# Nanobody variants against an archaeal DUF433 protein

The target is a DUF433 domain-containing protein from Archaea.

Target sequence: MSQVTRRIVRELHDEPHLEGRRITVQFIKEQVEERGLDPRTVADRHDLDVADVYRALTYYHDHPEEMRTIERQQQSAIEKHDHLTTDPDDVRD

Starting nanobody, numbered sequentially rather than by an antibody scheme: EVQLVESGGGVVQPGGSLRLSCVASRITFSNTDRAWYRQTPGNQRDWLATIYPGDITVYADSVKGRFTVSRDNAKNTVYLQMNSLRPEDTALYYCRDIRGDYWGQGTLVTVSS

Modelled complex:
Amino acid sequence: MSQVTRRIVRELHDEPHLEGRRITVQFIKEQVEERGLDPRTVADRHDLDVADVYRALTYYHDHPEEMRTIERQQQSAIEKHDHLTTDPDDVRD
Amino acid sequence: EVQLVESGGGVVQPGGSLRLSCVASRITFSNTDRAWYRQTPGNQRDWLATIYPGDITVYADSVKGRFTVSRDNAKNTVYLQMNSLRPEDTALYYCRDIRGDYWGQGTLVTVSS
């Protein structure tokens, strides 16, 4: 019986993420490699199989140009919105 | 302060095998995220594999099935077992401690007749 494994896709947004989840490759990399969390802990906290965490980490390191571009785009968007004004449509309860 | 030393490189014929070692200078780094990279002249370093605490390993597609990472925490050493070597595997191989961003000086692998 073949095992169903979660792929890395860009279905919910342009940033690579786990299939069927909004959890991004970059988020998983940051939890494991910057915060030092055990991949099994990350999987448990987010209700993932540890294989999902491995797949995300593999993707991050195997696609350095794509991931660097995403990081630059995120930084650019942050700088552009440093002085955001409150818009009635953006108000959340 | 932290020193990573790679060893085990050499000249091997195509189809051959080599095992590289990466020794860390401090025992407190024996169970950290450790990665292998390689570099050919004129190119950036390519990621090959990472080993995480608990001996969890991930591999680049280009080496999956041929290369295996393992760890001996008692020796503060991470290994890269390379099988079925090809001439295109010729490169300088580096060990990296990911969280501290420490690199070794590299060990040269040459795959040639």

All structures and binding changes here are computed predictions, not measurements.

## The CDR2 loop

In the Y52P/P53I/I56K mutant, predicted recognition of the target is poorer than in the starting design, which serves as the initial template. Neither molecule docks reliably, so contacts cannot explain the difference. The replacements, which remove an aromatic ring, move a proline and add a charge, are dropped.

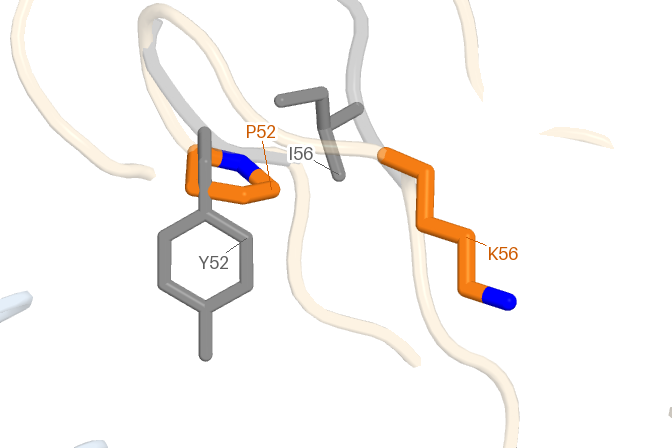
Y52P and I56K, with the old binder laid onto the new pose and no target residue near enough to draw (in close-ups, old side chains are gray, new ones orange and target residues blue). Throughout, dashed lines are the polar contacts of just the one model drawn; the discussion ignores those that don't recur across predictions.

Following P53L and V58T, the binder is predicted to bind more weakly. Leucine frees the backbone from proline's constraint and threonine makes position 58 more polar, but the placement remains too uncertain to assign a cause. The template stands.

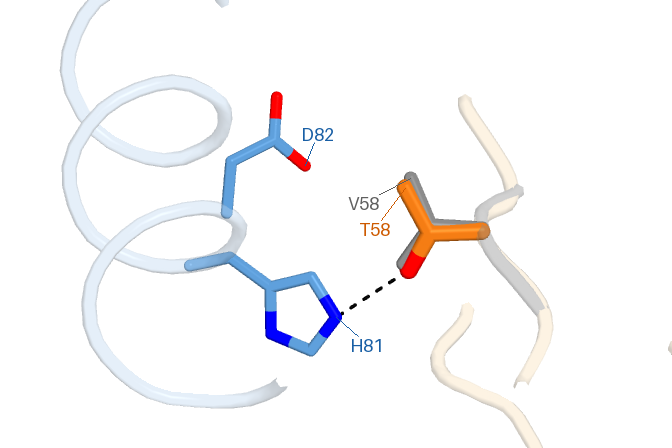
V58T with target His81 and Asp82, the old binder laid onto the new pose.

The binder is altered by I56T and V58I, and its modelled grip is tightened greatly. A defined complex emerges, with binder Thr56 against target Tyr54 and binder Ile58 against target Tyr54, Leu57 and Thr58. Isoleucine's extra carbon plausibly helps cover this largely nonpolar helical face, although the two replacements are not separated here. This mutant becomes the template.

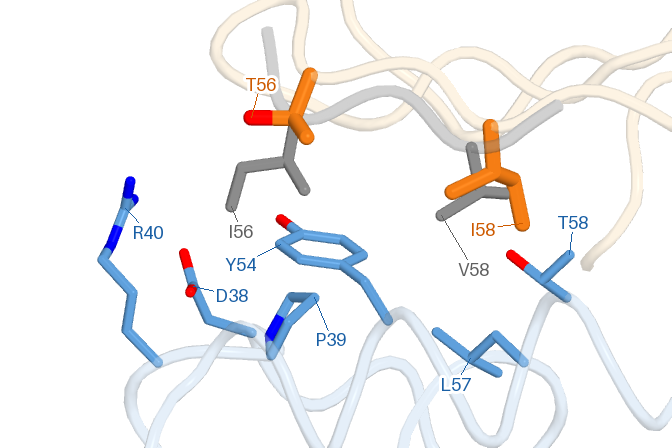
I56T and V58I with target Asp38, Pro39, Arg40, Tyr54, Leu57 and Thr58.

## CDR2 together with CDR1

With D33E, I58E and Y59F installed, the nanobody is expected to be a far inferior binder. In the template, binder Asp33 grazes target Val32 and Glu33, and binder Tyr59 grazes target Thr58. The mutant has no dependable docking position and is discarded. Putting a carboxylate where Ile58 meets a nonpolar surface is a likely cost, as may be extending an acid toward target Glu33.

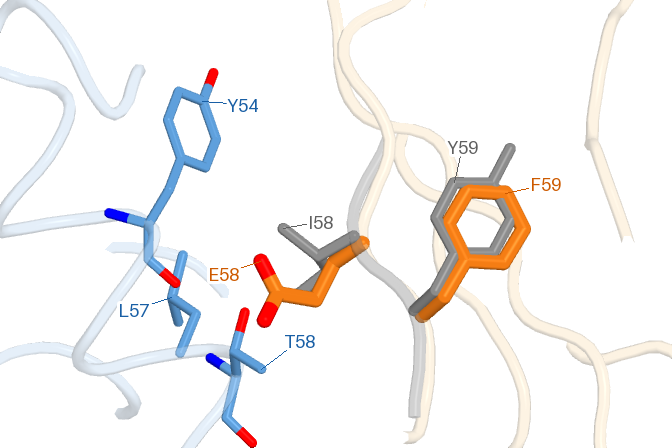
I58E and Y59F laid onto the earlier pose, with target Tyr54, Leu57 and Thr58.

With P53V and T56V in place, predicted binding stays about level. Binder position 53 makes no lasting contact as either residue, and Val56 rests on target Tyr54 as threonine does. The two are similar in shape, which suggests that the threonine hydroxyl is dispensable. The template is unchanged.

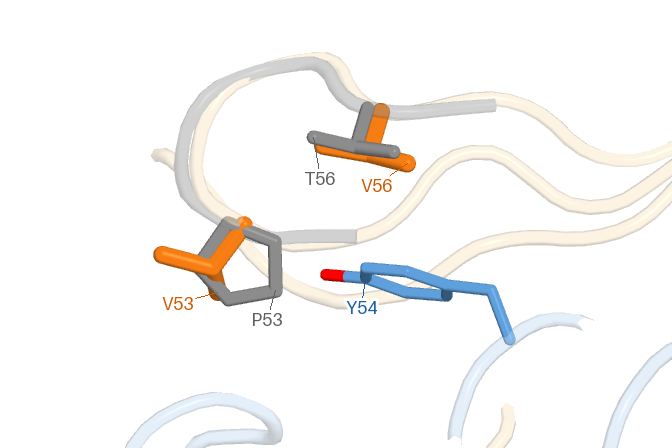
T56V and P53V with target Tyr54.

In the D33N/T56I/I58V mutant, computed recognition is poorer than in the template. Binder Asn33 keeps the faint contacts of aspartate, and Ile56 still meets target Tyr54. Binder Val58, however, reaches only Tyr54 and gives up target Leu57 and Thr58. That shorter reach is the most visible explanation, though it is not isolated, and the mutant is set aside.

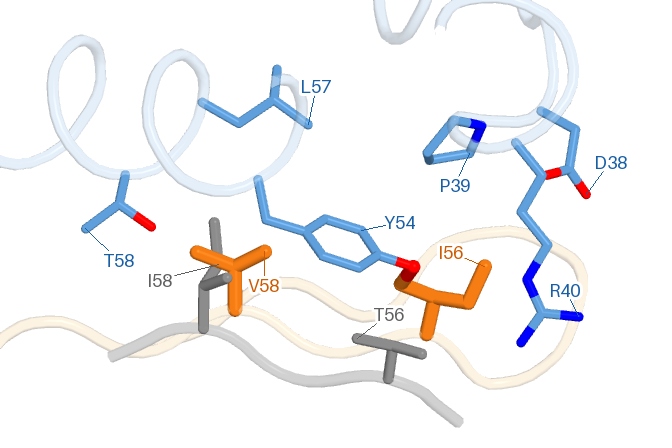
I58V and T56I with target Asp38, Pro39, Arg40, Tyr54, Leu57 and Thr58.

Following T32K, T56V and T57A, the binder is predicted to bind more strongly. Binder positions 32 and 57 have no persistent target contact before or after, and position 56 stays against target Tyr54. The contacts therefore do not explain the gain, and T56V has already appeared in a neutral mutant. All three replacements enter the template.

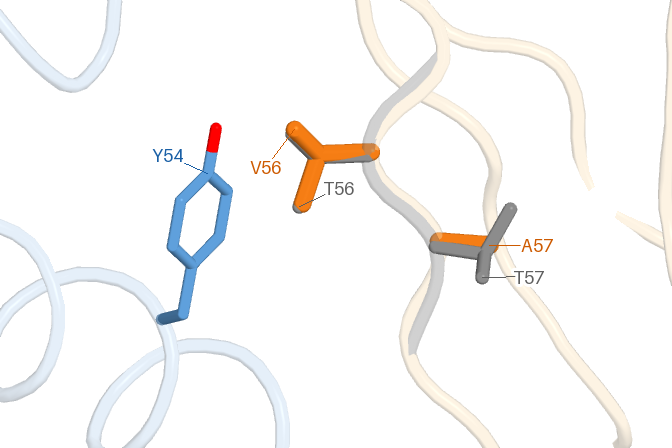
T56V and T57A with target Tyr54.

## The CDR2 side chains and their flanks

The binder is altered by Y52F and I58F, which loosen its predicted grip sharply. Template Tyr52 lies against target Val32, Glu33, Tyr54 and Leu57 and hydrogen-bonds to Glu33. Phenylalanine lacks the hydroxyl that presumably makes this bond, while a rigid ring at binder position 58 may fit the helix less well than isoleucine. Either could explain why the mutant no longer docks with confidence, and neither is kept.

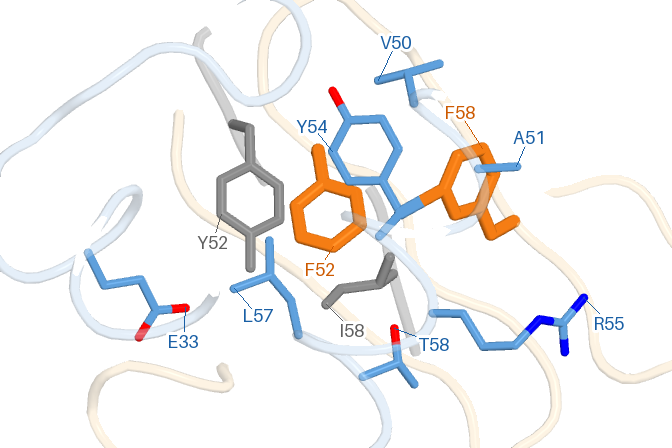
Y52F and I58F with target Glu33, Val50, Ala51, Tyr54, Arg55, Leu57 and Thr58.

With T50R, I58V and Y59W installed, the model predicts a much inferior binder, and the template is retained. Binder Thr50 only brushes target Glu33 and His61, and binder Tyr59 brushes target Thr58, but the mutant has no settled placement at all. Because an earlier Val58 mutant still docks, crowding by arginine or tryptophan may add to the cost of shortening Ile58.

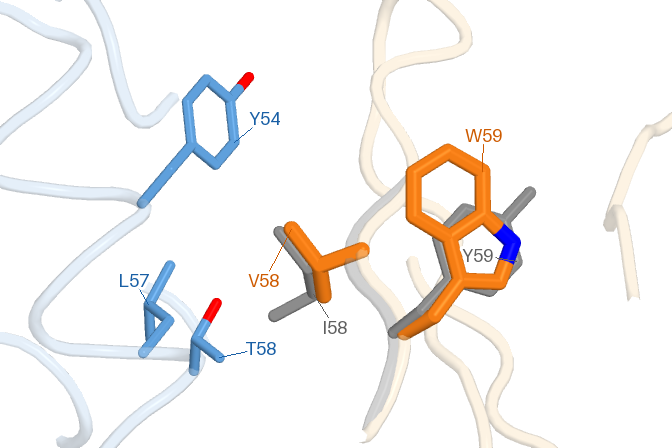
I58V and Y59W laid onto the earlier pose, with target Tyr54, Leu57 and Thr58.

## CDR3 alongside the other loops

With P53V and D101N in place, predicted binding rises. Binder Val53 now lies against target loop residue Asp38, a contact missing both with proline and in the earlier P53V mutant. Binder position 101 forms no regular contact as either residue, although removing its negative charge could suit this acidic site. The contributions cannot be separated, and both replacements join the template.

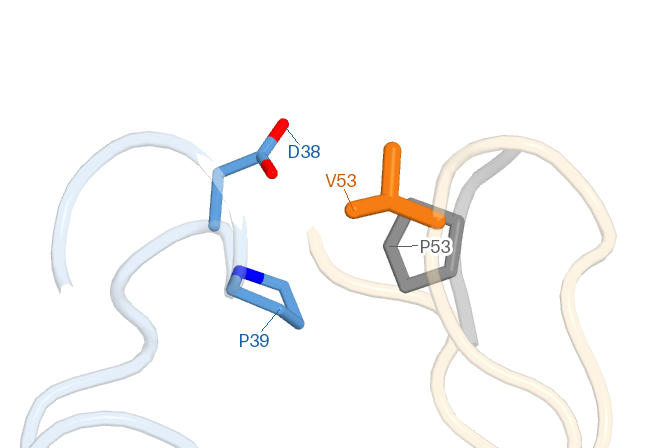
P53V with target Asp38 and Pro39.

In the Y52I/V56M/R99N mutant, modelled recognition is far poorer than in the template. Binder Tyr52, which in this template also touches target Pro39, gives way to a side chain with neither ring nor hydrogen-bond donor. The replacements also alter binder Val56, on target Tyr54, and binder Arg99, on target Gly36. No reliable complex remains, plausibly in large part through loss of the tyrosine, and the mutant is dropped.

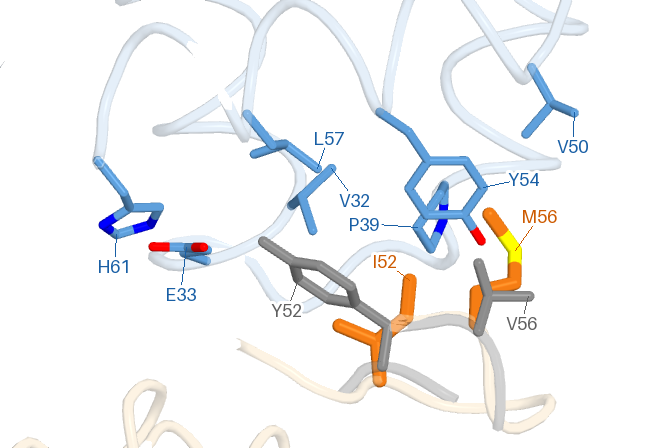
Y52I and V56M laid onto the earlier pose, with target Val32, Glu33, Pro39, Val50, Tyr54, Leu57 and His61.

Following F29S, D33Y and N101D, the binder is expected to bind much more weakly. Its docking becomes uncertain, although binder Phe29 and Asn101 have no stable target contact in the template and Asp33 merely skims target Val32. Direct contacts explain little here. Serine may remove internal support for CDR1, or tyrosine may be too bulky at position 33. The template stays.

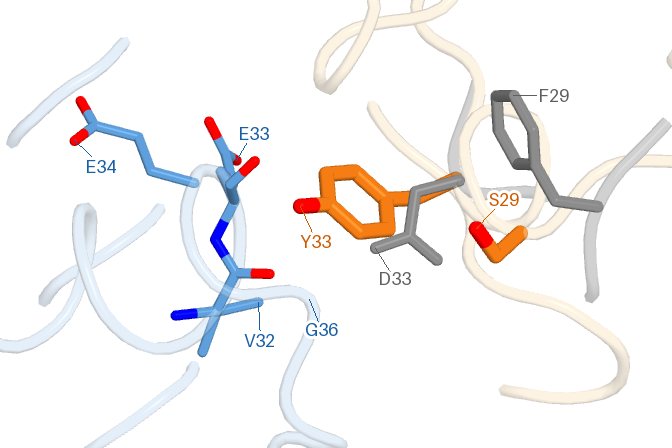
D33Y and F29S laid onto the earlier pose, with target Val32, Glu33, Glu34 and Gly36.

The binder is altered by D33Y and R99N, and its computed grip is loosened substantially. Binder Tyr33 gains a hydrogen bond to target Glu33, but the nanobody shifts. Binder Asn99 lacks arginine's contact with target Gly36, and framework Trp47 leaves target Asp62. The new bond apparently cannot offset the disturbed fit, and the replacements are not retained.

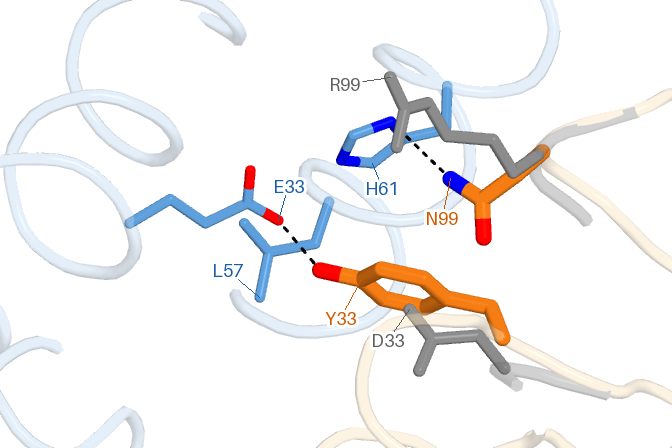
D33Y and R99N with target Glu33, Leu57 and His61, the old binder laid onto the new pose.

With Y52R, I58L and Y59Q installed, the nanobody is predicted to be a far inferior binder. It adopts a different pose, in which binder Arg52 hydrogen-bonds to the backbone of target Leu84 and touches Thr85. Binder Leu58 also meets Leu84, while Gln59 has no consistent partner. The move suggests that these side chains together cannot sustain the original site, and the template is kept.

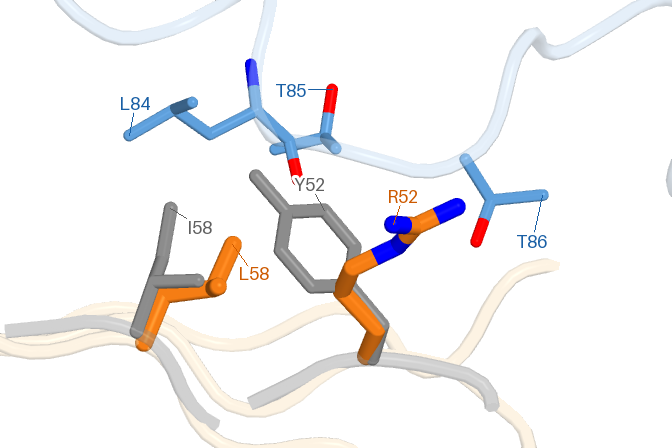
Y52R and I58L with target Leu84, Thr85 and Thr86, the old binder laid onto the new pose.

With Y52R and R99N in place, predicted binding falls steeply, and no trustworthy pose is found. Arginine at binder position 52 could in principle pair with target Glu33, but it is probably a poor substitute for a ring among target Val32, Pro39, Tyr54 and Leu57. The simultaneous loss of binder Arg99 may contribute. Neither replacement is carried forward.

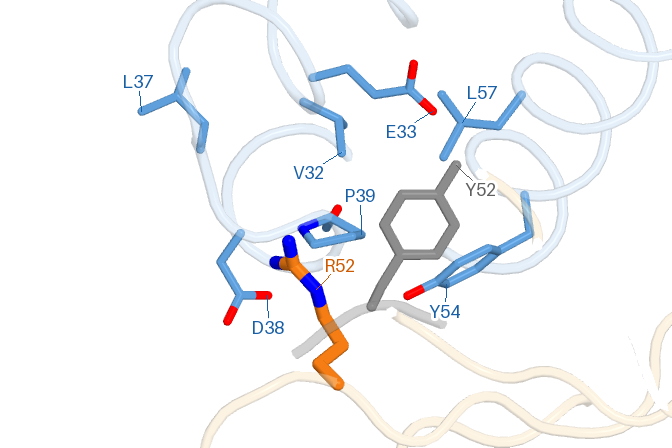
Y52R with target Val32, Glu33, Leu37, Asp38, Pro39, Tyr54 and Leu57.

In the A57T/I98L mutant, predicted recognition is far poorer than in the template. Binder position 57 remains out of steady contact, Leu98 meets target Glu33 as isoleucine does, and binder Arg99 gains a hydrogen bond to the backbone of target Glu34. However, binder Tyr52 loses target Tyr54, and binder Ile58 loses target Thr58. These modest replacements seem to disturb CDR2 packing indirectly, and the template stands.

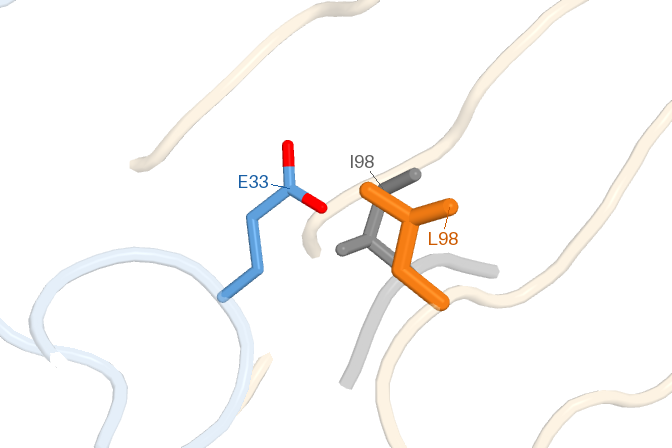
I98L with target Glu33.

## The interface as a whole

The best design is the template formed by the P53V/D101N mutant. It differs from the start by T32K, P53V, I56V, T57A, V58I and D101N, and its predicted binding is far better, with moderate confidence in the interface.

Final sequence: EVQLVESGGGVVQPGGSLRLSCVASRITFSNKDRAWYRQTPGNQRDWLATIYVGDVAIYADSVKGRFTVSRDNAKNTVYLQMNSLRPEDTALYYCRDIRGNYWGQGTLVTVSS

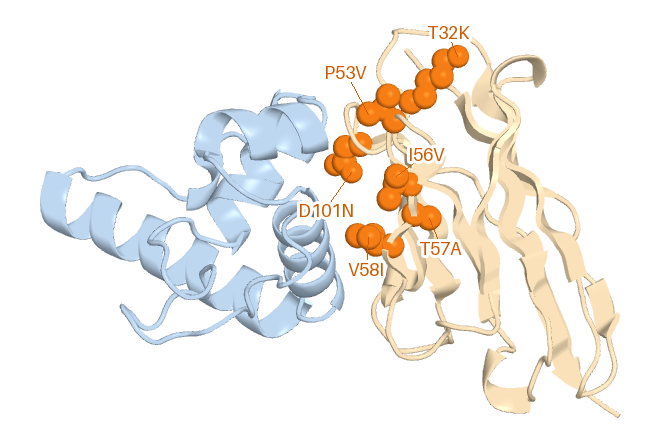
The whole final complex, with the target pale blue, the binder pale orange and side chains that differ from the start as orange spheres.

The predictions favor a binder whose CDR2 covers the target patch formed by Val32, Pro39, Tyr54, Leu57 and Thr58. Binder position 52 suits tyrosine, which combines broad ring packing with a hydrogen bond to target Glu33. Position 58 suits isoleucine, which spans target Tyr54, Leu57 and Thr58. Every mutant that gives up either residue fares worse, though always alongside other replacements. Binder position 56 accepts valine or threonine against target Tyr54, and Val53 can reach target Asp38.

Around this core, the modelled interface uses binder Ile98 on target Glu33, binder Arg99 on target Gly36, and a hydrogen bond from binder Asn31 to the Gly36 backbone. Framework Trp47 covers target Thr58, His61 and Asp62. Binder Asp61 sits near the like-charged target Asp62, a possible liability that remains untested.

The predictions argue against charged residues at binder positions 52 and 58, bulky ones at 33 and 50, and shortening Arg99, with the caveat that all were tried in combination. They also disfavor gaining a hydrogen bond at the expense of the existing packing.